# Antibody Fv variants against a Synergistota acylphosphatase

The target was an acylphosphatase from Synergistota: MGDHKCVRVIITGIVQGVGFRWRARRTAMALDVHGWIRNRPDGSVEAVLQGPSNLVDEMLDWVSKGPPGAVVMGITTSPCEADPDLPDFQILGSG

The starting Fv, numbered sequentially along each chain: VH: QVQLVQSGAEVKKPGASVKVSCKAFGYTFTKYLIHWVRQAPGQGLEWVGWINPLIGKTNYAQKFQGRVTMTRDTSISTAYMELSRLRSDDTAVYYCARDEYLDWAFAIWGQGTMVTVSS VL: DIQMTQSPSSVSASVGDRVTIACRASESIDNDLNWYQQRPGKAPQLLIYAASFLVSGVPSRFSGSGSGTDFTLTINSLQPEDFATYYCQQDFLEPFTFGGGTKLEIK

Here is the predicted structure of the unmutated complex.
Amino acid sequence: MGDHKCVRVIITGIVQGVGFRWRARRTAMALDVHGWIRNRPDGSVEAVLQGPSNLVDEMLDWVSKGPPGAVVMGITTSPCEADPDLPDFQILGSG
Amino acid sequence: QVQLVQSGAEVKKPGASVKVSCKAFGYTFTKYLIHWVRQAPGQGLEWVGWINPLIGKTNYAQKFQGRVTMTRDTSISTAYMELSRLRSDDTAVYYCARDEYLDWAFAIWGQGTMVTVSS
Amino acid sequence: DIQMTQSPSSVSASVGDRVTIACRASESIDNDLNWYQQRPGKAPQLLIYAASFLVSGVPSRFSGSGSGTDFTLTINSLQPEDFATYYCQQDFLEPFTFGGGTKLEIK
């Protein structure tokens, strides 16, 4: 049980229009993972996941599979600066 | 092989509490949410809430907020639902059901626990 | 809350018939719709998830279709074991709500 971490994720594949953002928010809430998720114009999904390292890892595992109907073809992760003021996991507008 | 086994039927008086158990077999208990769903005699299904056994986080349908408490004991792979201040319209079969890897569909169900609330 | 309306509430049919059961959501739920079968005295069993994906081991005579607000469960060539009550359930937004059920009876 290490400290907290923040991970930025880019998810590629058939990942928009399959309920990815809504199910991700619900999953993050069930895991008590904070951050946000949005669709990108290039068809990918972008998220920031922050919380205890083990719970962020559980969320990443879920993201790698996606909801039914999704086909996750690639995931790119990088570290990010945590925002301690985010109250819950949010769905943001397309950017 | 994978199954959920619930505690036996209960008969309670109005105002009492009931605690139903749900023991998991054949899988890693902490990897899946446990949901509770009830069904009054001759009626449809009603979602009560869920618990994440890994961290103990819960979420309850508004109708039950303040009367339901969901807990778990990971050492014996068992989830619990306690409903307090029982009324006659709480008479129902109470099911536990497993969320399929945070997929929110219920493929594995317990056998159900009949709770009868009568004077 | 998202209300789920099933129709019909009951249907009488014979072995070998084709039956369709409709489920309508009060607002769009994309494809986040599950179908369950419940035989008398038994727990519900998941048949279909995400509107159209058949659970492994469920007979191919069962199929699901739809998206948005209107969904259909179809049973081709009914068998004696198919006489049961069927429920739709949305898993788009909490609280996860069920339709009122459709009882399929032998004619």

All structures and outcomes below were predicted computationally, and none was verified by measurement.

## 1. Light Phe92Tyr

In CDR-L3, light Phe92 rested against target Trp22, and its backbone hydrogen-bonded to target Arg26. Swapped into the starting design, our first incumbent, Phe92Tyr did not alter predicted binding and was dropped. Tyrosine kept both contacts and added a backbone hydrogen bond to Trp22, so either ring apparently served.

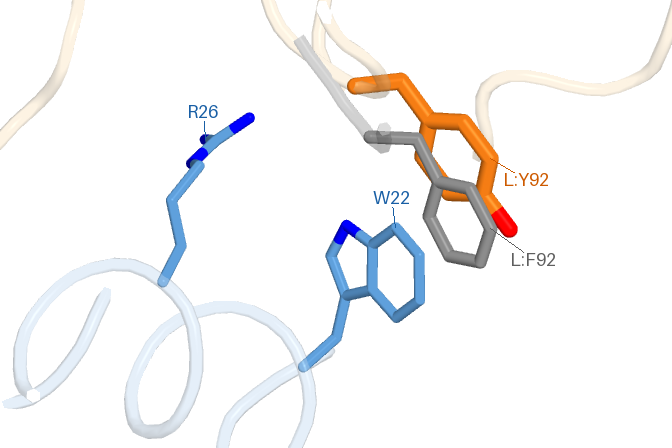
Light Phe92Tyr, with the old side chain gray, the new one orange, and target Trp22 and Arg26 blue. Here and below, any dashes link polar atoms that lie close in one sampled model; the text counts only contacts that most of the models share.

## 2. Light Phe96Ile

Light Phe96, also in CDR-L3, leaned on target Arg26. The Phe96Ile mutant was expected to bind about as strongly, and the incumbent stayed. Isoleucine found no steady contact and heavy Trp104 left target Ala30, but heavy Asp103 gained a salt bridge to Arg26, perhaps compensating.

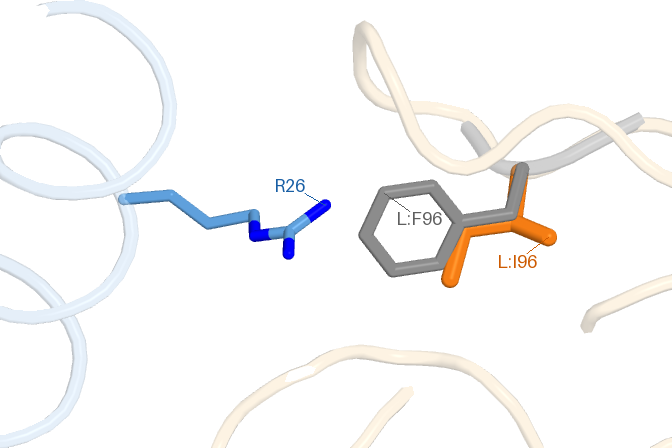
Light Phe96Ile beside target Arg26.

## 3. Heavy Tyr101Gly

In CDR-H3, heavy Tyr101 lay across target Asp61, Trp62 and Lys65, hydrogen-bonding to Asp61. Tyr101Gly was modelled as a neutral change and was not kept. Glycine only grazed Trp62, while light Leu93 settled against target Trp22. Despite its contacts, the tyrosine ring seemed dispensable.

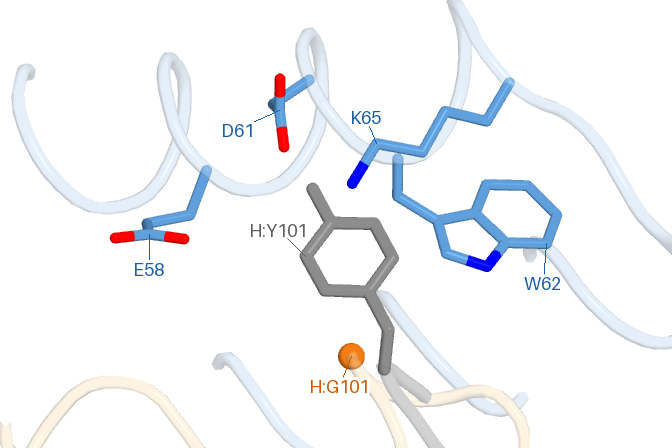
Heavy Tyr101Gly with target Glu58, Asp61, Trp62 and Lys65.

## 4. Heavy Leu33Trp

Heavy Leu33, in CDR-H1, sat against target Ala30. The computed verdict on Leu33Trp was a severely impaired binder, and it was rejected. The mutant could not be placed reliably on the target, leaving no contacts to interpret. Possibly the bulky indole did not fit so close to the target helix.

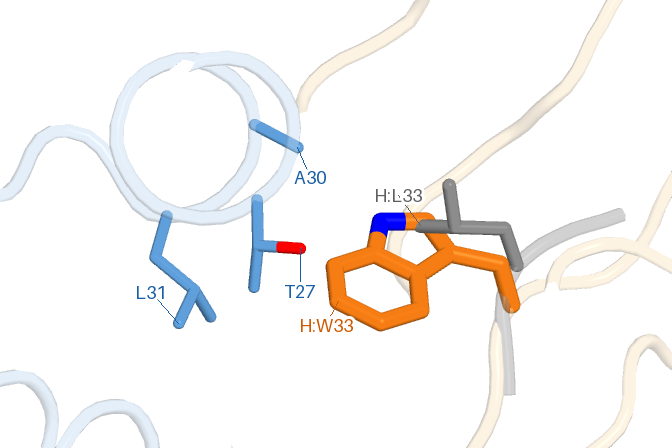
Heavy Leu33Trp with target Thr27, Ala30 and Leu31.

## 5. Light Leu93Phe

Light Leu93, in CDR-L3, only brushed target Arg26. With Leu93Phe present, the predicted hold on the target stayed level, so leucine remained. The new ring reached target Trp22, but may have added little because light Phe92 already touched that residue.

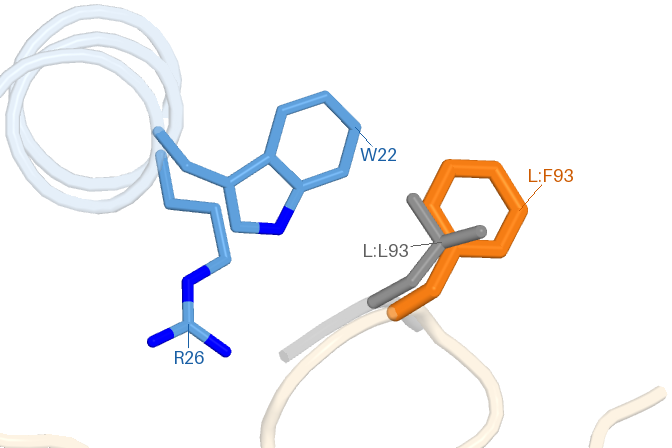
Light Leu93Phe near target Trp22 and Arg26.

## 6. Light Leu93Ile

The same leucine, at the fringe of target Arg26, became isoleucine. Following Leu93Ile, the modelled complex was about equally stable, and the edit was set aside. Isoleucine met target Trp22, while heavy Tyr101 lost its hydrogen bond to target Asp61. The position appeared tolerant of different hydrophobic shapes.

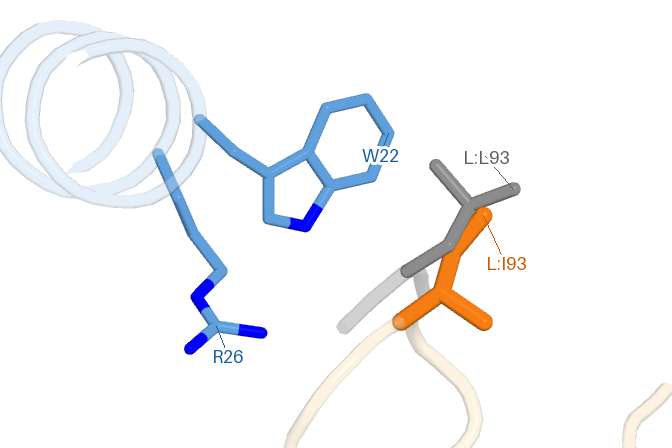
Light Leu93Ile near target Trp22 and Arg26.

## 7. Light Asp32Phe

In CDR-L1, light Asp32 formed a salt bridge with target Arg23. Swapped into the incumbent, Asp32Phe greatly boosted predicted binding, and this mutant took over.

Phenylalanine gave up the salt bridge and nestled against target Trp22, Arg23 and Arg26. Although positively charged, that patch offered an indole, flat guanidinium groups and aliphatic arginine stems, all good partners for a ring. Covering them probably paid more than an ion pair that had to compete with water.

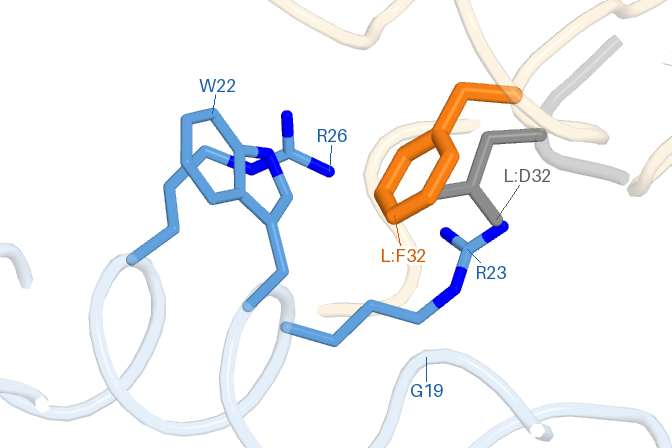
Light Asp32Phe with target Gly19, Trp22, Arg23 and Arg26.

## 8. Light Phe92Tyr

With light Phe32 in place, light Phe92 still touched target Trp22 and bonded through its backbone to target Arg26. The Phe92Tyr mutant was again predicted to bind as strongly and was not adopted. Tyrosine stayed on Trp22 and moved its backbone hydrogen bond there from Arg26, seemingly an even trade.

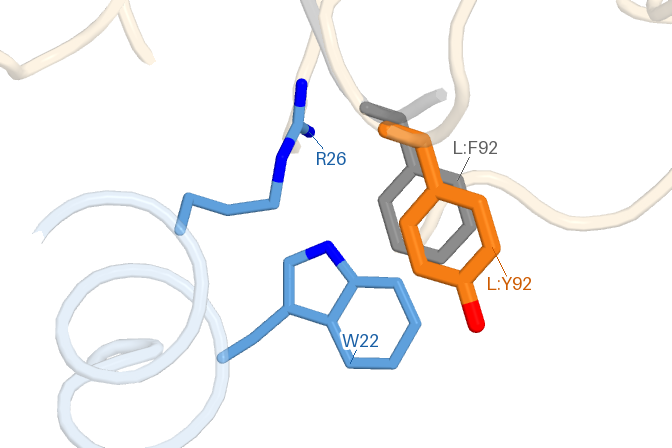
Light Phe92Tyr beside target Trp22 and Arg26.

## 9. Heavy Asn52Leu

In CDR-H2, heavy Asn52 hydrogen-bonded to the backbone of target Ala30. Asn52Leu came out neutral in the prediction, so asparagine stayed. Leucine exchanged that bond for packing against target Leu31. Heavy Ile55 reached target Asp32 and the heavy Leu102 backbone bonded to target Thr27, while heavy Leu33 left Ala30. Gains and losses plausibly cancelled.

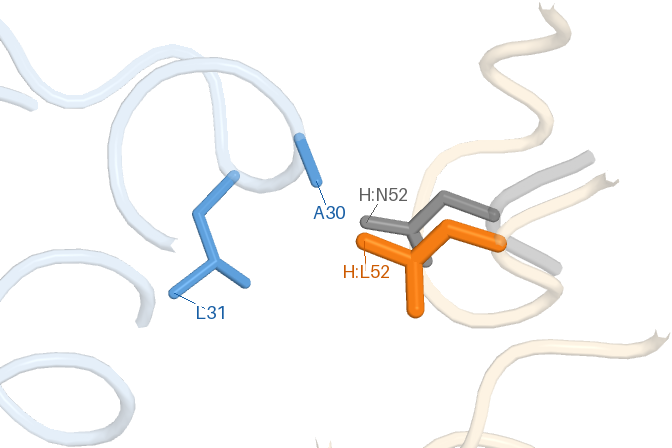
Heavy Asn52Leu with target Ala30 and Leu31.

## 10. Heavy Leu54Met

Heavy Leu54, in CDR-H2, contacted target Leu55. The computed verdict on Leu54Met was an equivalent binder, leaving the incumbent in place. Methionine kept that contact and extended to target Glu58, where a nonpolar chain probably had little to gain.

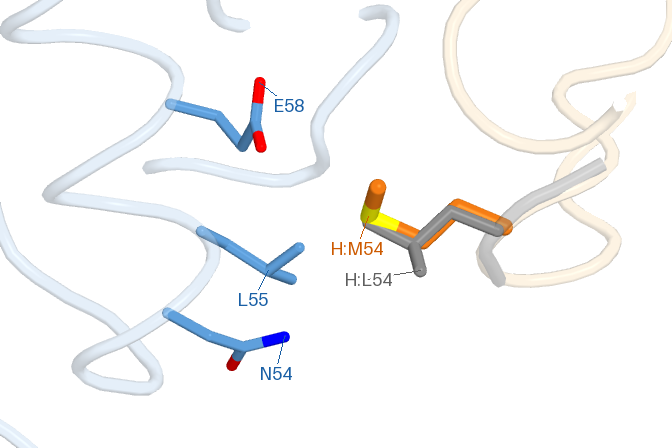
Heavy Leu54Met with target Asn54, Leu55 and Glu58.

## 11. Heavy Leu102Gln

In the incumbent's CDR-H3, heavy Leu102 rested on target Trp62. With Leu102Gln present, the predicted grip tightened, and the edit was carried forward alongside light Asp32Phe.

Glutamine lay against target Trp62 and Lys65 and hydrogen-bonded to the backbone of target Gly66. Where a helix gives way to a loop, as it did here, backbone groups often lack partners. The amide likely satisfied one, which leucine's side chain could not do, while its methylenes preserved some packing.

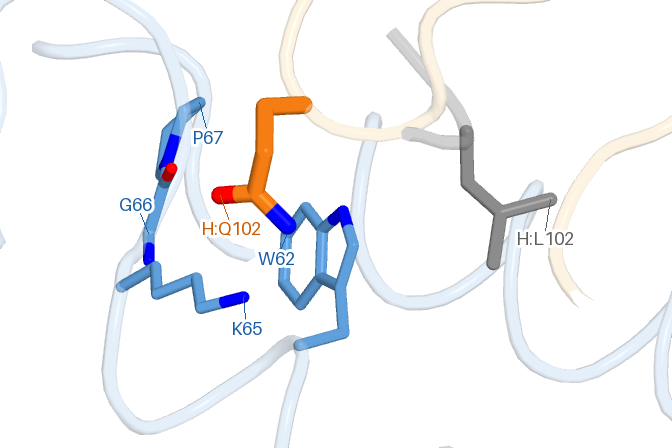
Heavy Leu102Gln, with the old binder overlaid on the new pose, near target Trp62, Lys65, Gly66 and Pro67.

## 12. Light Asp30Gly

Light Asp30, in CDR-L1, had no lasting target contact. Following Asp30Gly, the complex was computed to be about as stable, and aspartate was retained. Glycine made no steady contact either, suggesting that this side chain mattered little.

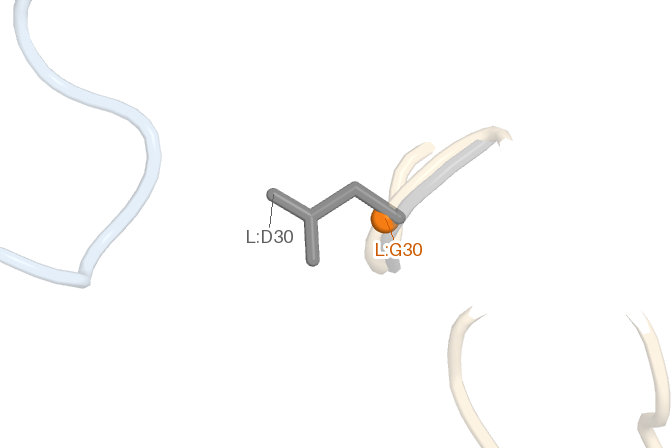
Light Asp30Gly, with no target residue near enough to draw.

## 13. Light Asp91Glu

In CDR-L3, light Asp91 hydrogen-bonded through its backbone to target Arg26. Placed in the incumbent, Asp91Glu left predicted binding unchanged and was dropped. Glutamate kept that bond and formed salt bridges with target Arg23 and Arg26, while light Phe32 reached target Gly19. The cost of desolvating and ordering the longer side chain may have offset these gains.

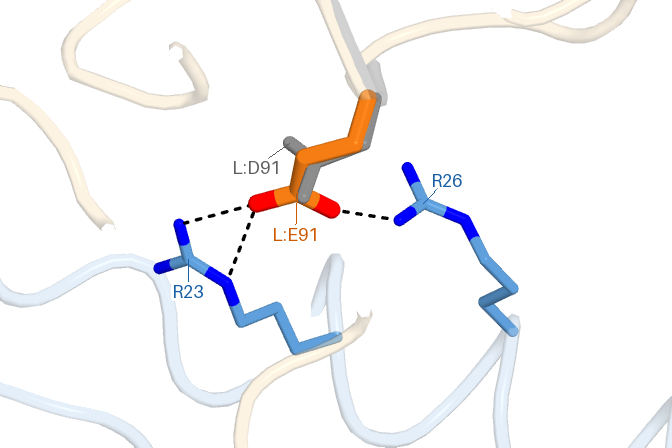
Light Asp91Glu with target Arg23 and Arg26.

## 14. Heavy Glu100Leu

Heavy Glu100, in CDR-H3, made no steady contact with the target. The Glu100Leu mutant was predicted to bind more strongly and became the incumbent.

Leucine had no steady target contact either, but heavy Tyr101 gained hydrogen bonds to target Asp61 and the backbone of target Trp62. Heavy Lys57 picked up target Ala30 as heavy Leu33 lost it, and heavy Gln102 came off Trp62. These shifts did not clearly explain the gain. Removing the charge may have settled the loop or eased repulsion from target Glu58 and Asp61.

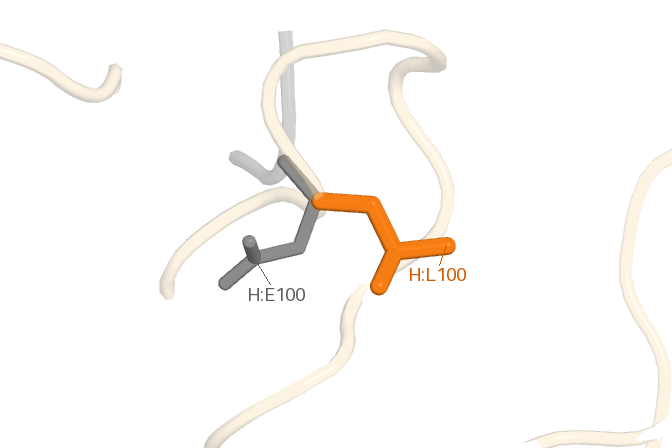
Heavy Glu100Leu, with no target residue near enough to draw.

## 15. Heavy Lys57Arg

In CDR-H2, heavy Lys57 bonded to the backbone of target Met29, touched target Ala30 and Asp32, and formed a salt bridge with the latter. Lys57Arg was modelled as neutral and was not taken up. Arginine preserved all of this and added packing against Met29, so either long cation seemed sufficient.

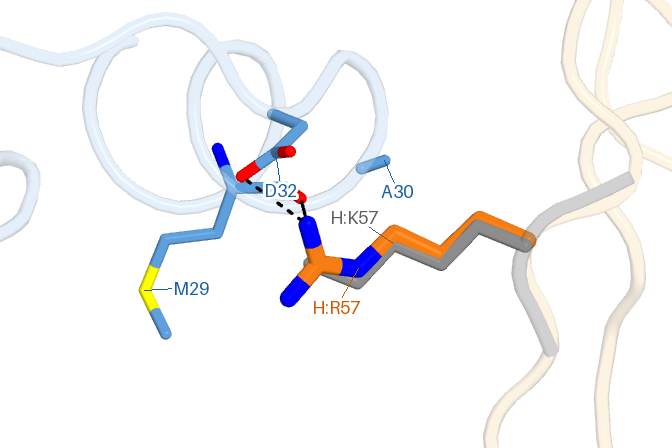
Heavy Lys57Arg with target Met29, Ala30 and Asp32.

## 16. Heavy Tyr101His

Heavy Tyr101 now hydrogen-bonded to target Asp61 and Trp62 and lay against target Trp62 and Lys65. The predicted verdict on Tyr101His was an equivalent binder, and tyrosine stayed. Histidine kept only packing and a backbone hydrogen bond with Trp62. Heavy Gln102 regained Trp62, while heavy Lys31 came near the like charge of Lys65. As with glycine, losing the tyrosine's contacts apparently cost little.

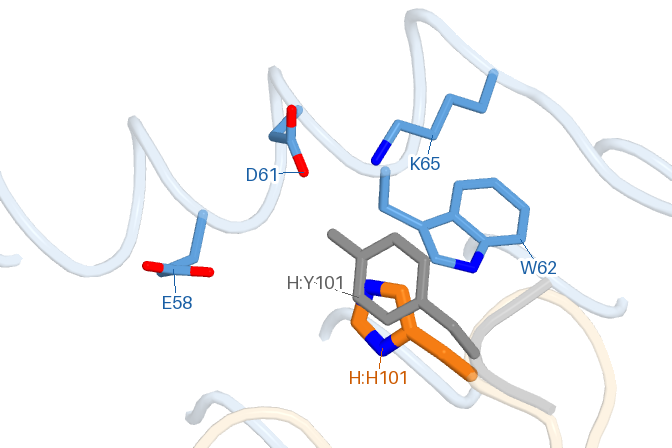
Heavy Tyr101His with target Glu58, Asp61, Trp62 and Lys65.

## 17. Light Leu93Ile

In this incumbent, light Leu93 sat against target Trp22. Following Leu93Ile, the modelled complex was about equally stable, and the edit was left out. Isoleucine only skimmed Trp22, again suggesting that this contact contributed little.

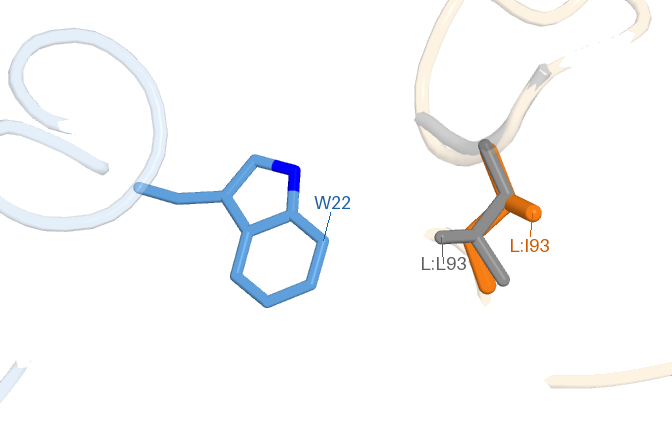
Light Leu93Ile beside target Trp22.

## What the predictions favored

The best design, light Asp32Phe + heavy Leu102Gln + heavy Glu100Leu, was predicted to bind far better than the start: VH: QVQLVQSGAEVKKPGASVKVSCKAFGYTFTKYLIHWVRQAPGQGLEWVGWINPLIGKTNYAQKFQGRVTMTRDTSISTAYMELSRLRSDDTAVYYCARDLYQDWAFAIWGQGTMVTVSS VL: DIQMTQSPSSVSASVGDRVTIACRASESIDNFLNWYQQRPGKAPQLLIYAASFLVSGVPSRFSGSGSGTDFTLTINSLQPEDFATYYCQQDFLEPFTFGGGTKLEIK

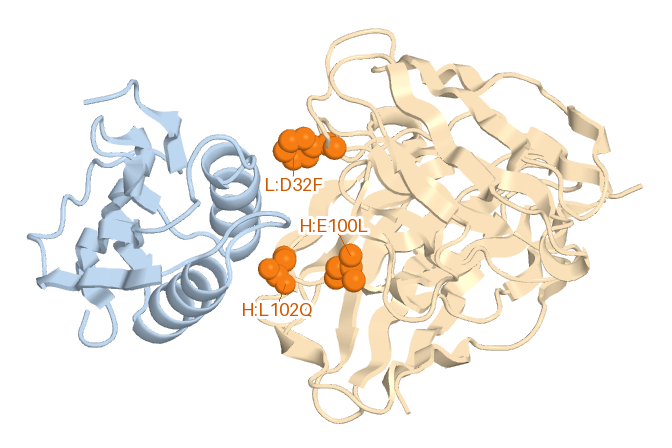
The final complex, with the target pale blue, the binder pale orange and the changed side chains as orange spheres.

The predictions most strongly favored an aromatic ring over an acid at light 32, against target Trp22, Arg23 and Arg26. They also preferred an amide at heavy 102, reaching the target backbone at Lys65 and Gly66, and leucine over glutamate at heavy 100, probably for indirect reasons.

Around these, the acids heavy Asp103 and light Asp91 paired with the target arginines, and a ring at light 92 covered target Trp22. Heavy Trp50 and Trp104 flanked target Ala30, while light Tyr49, Ala50 and Phe53 met target Pro68. Cations suited the acidic sites, with heavy Lys31 at target Glu58 and Asp61, and lysine or arginine at heavy 57 facing target Asp32. Most of these supporting positions were never varied, so their importance was only inferred.

The clearest thing to avoid was tryptophan at heavy 33, presumably for its bulk. Extra contacts from light 91 or 93, or heavy 54 or 57, brought no predicted benefit.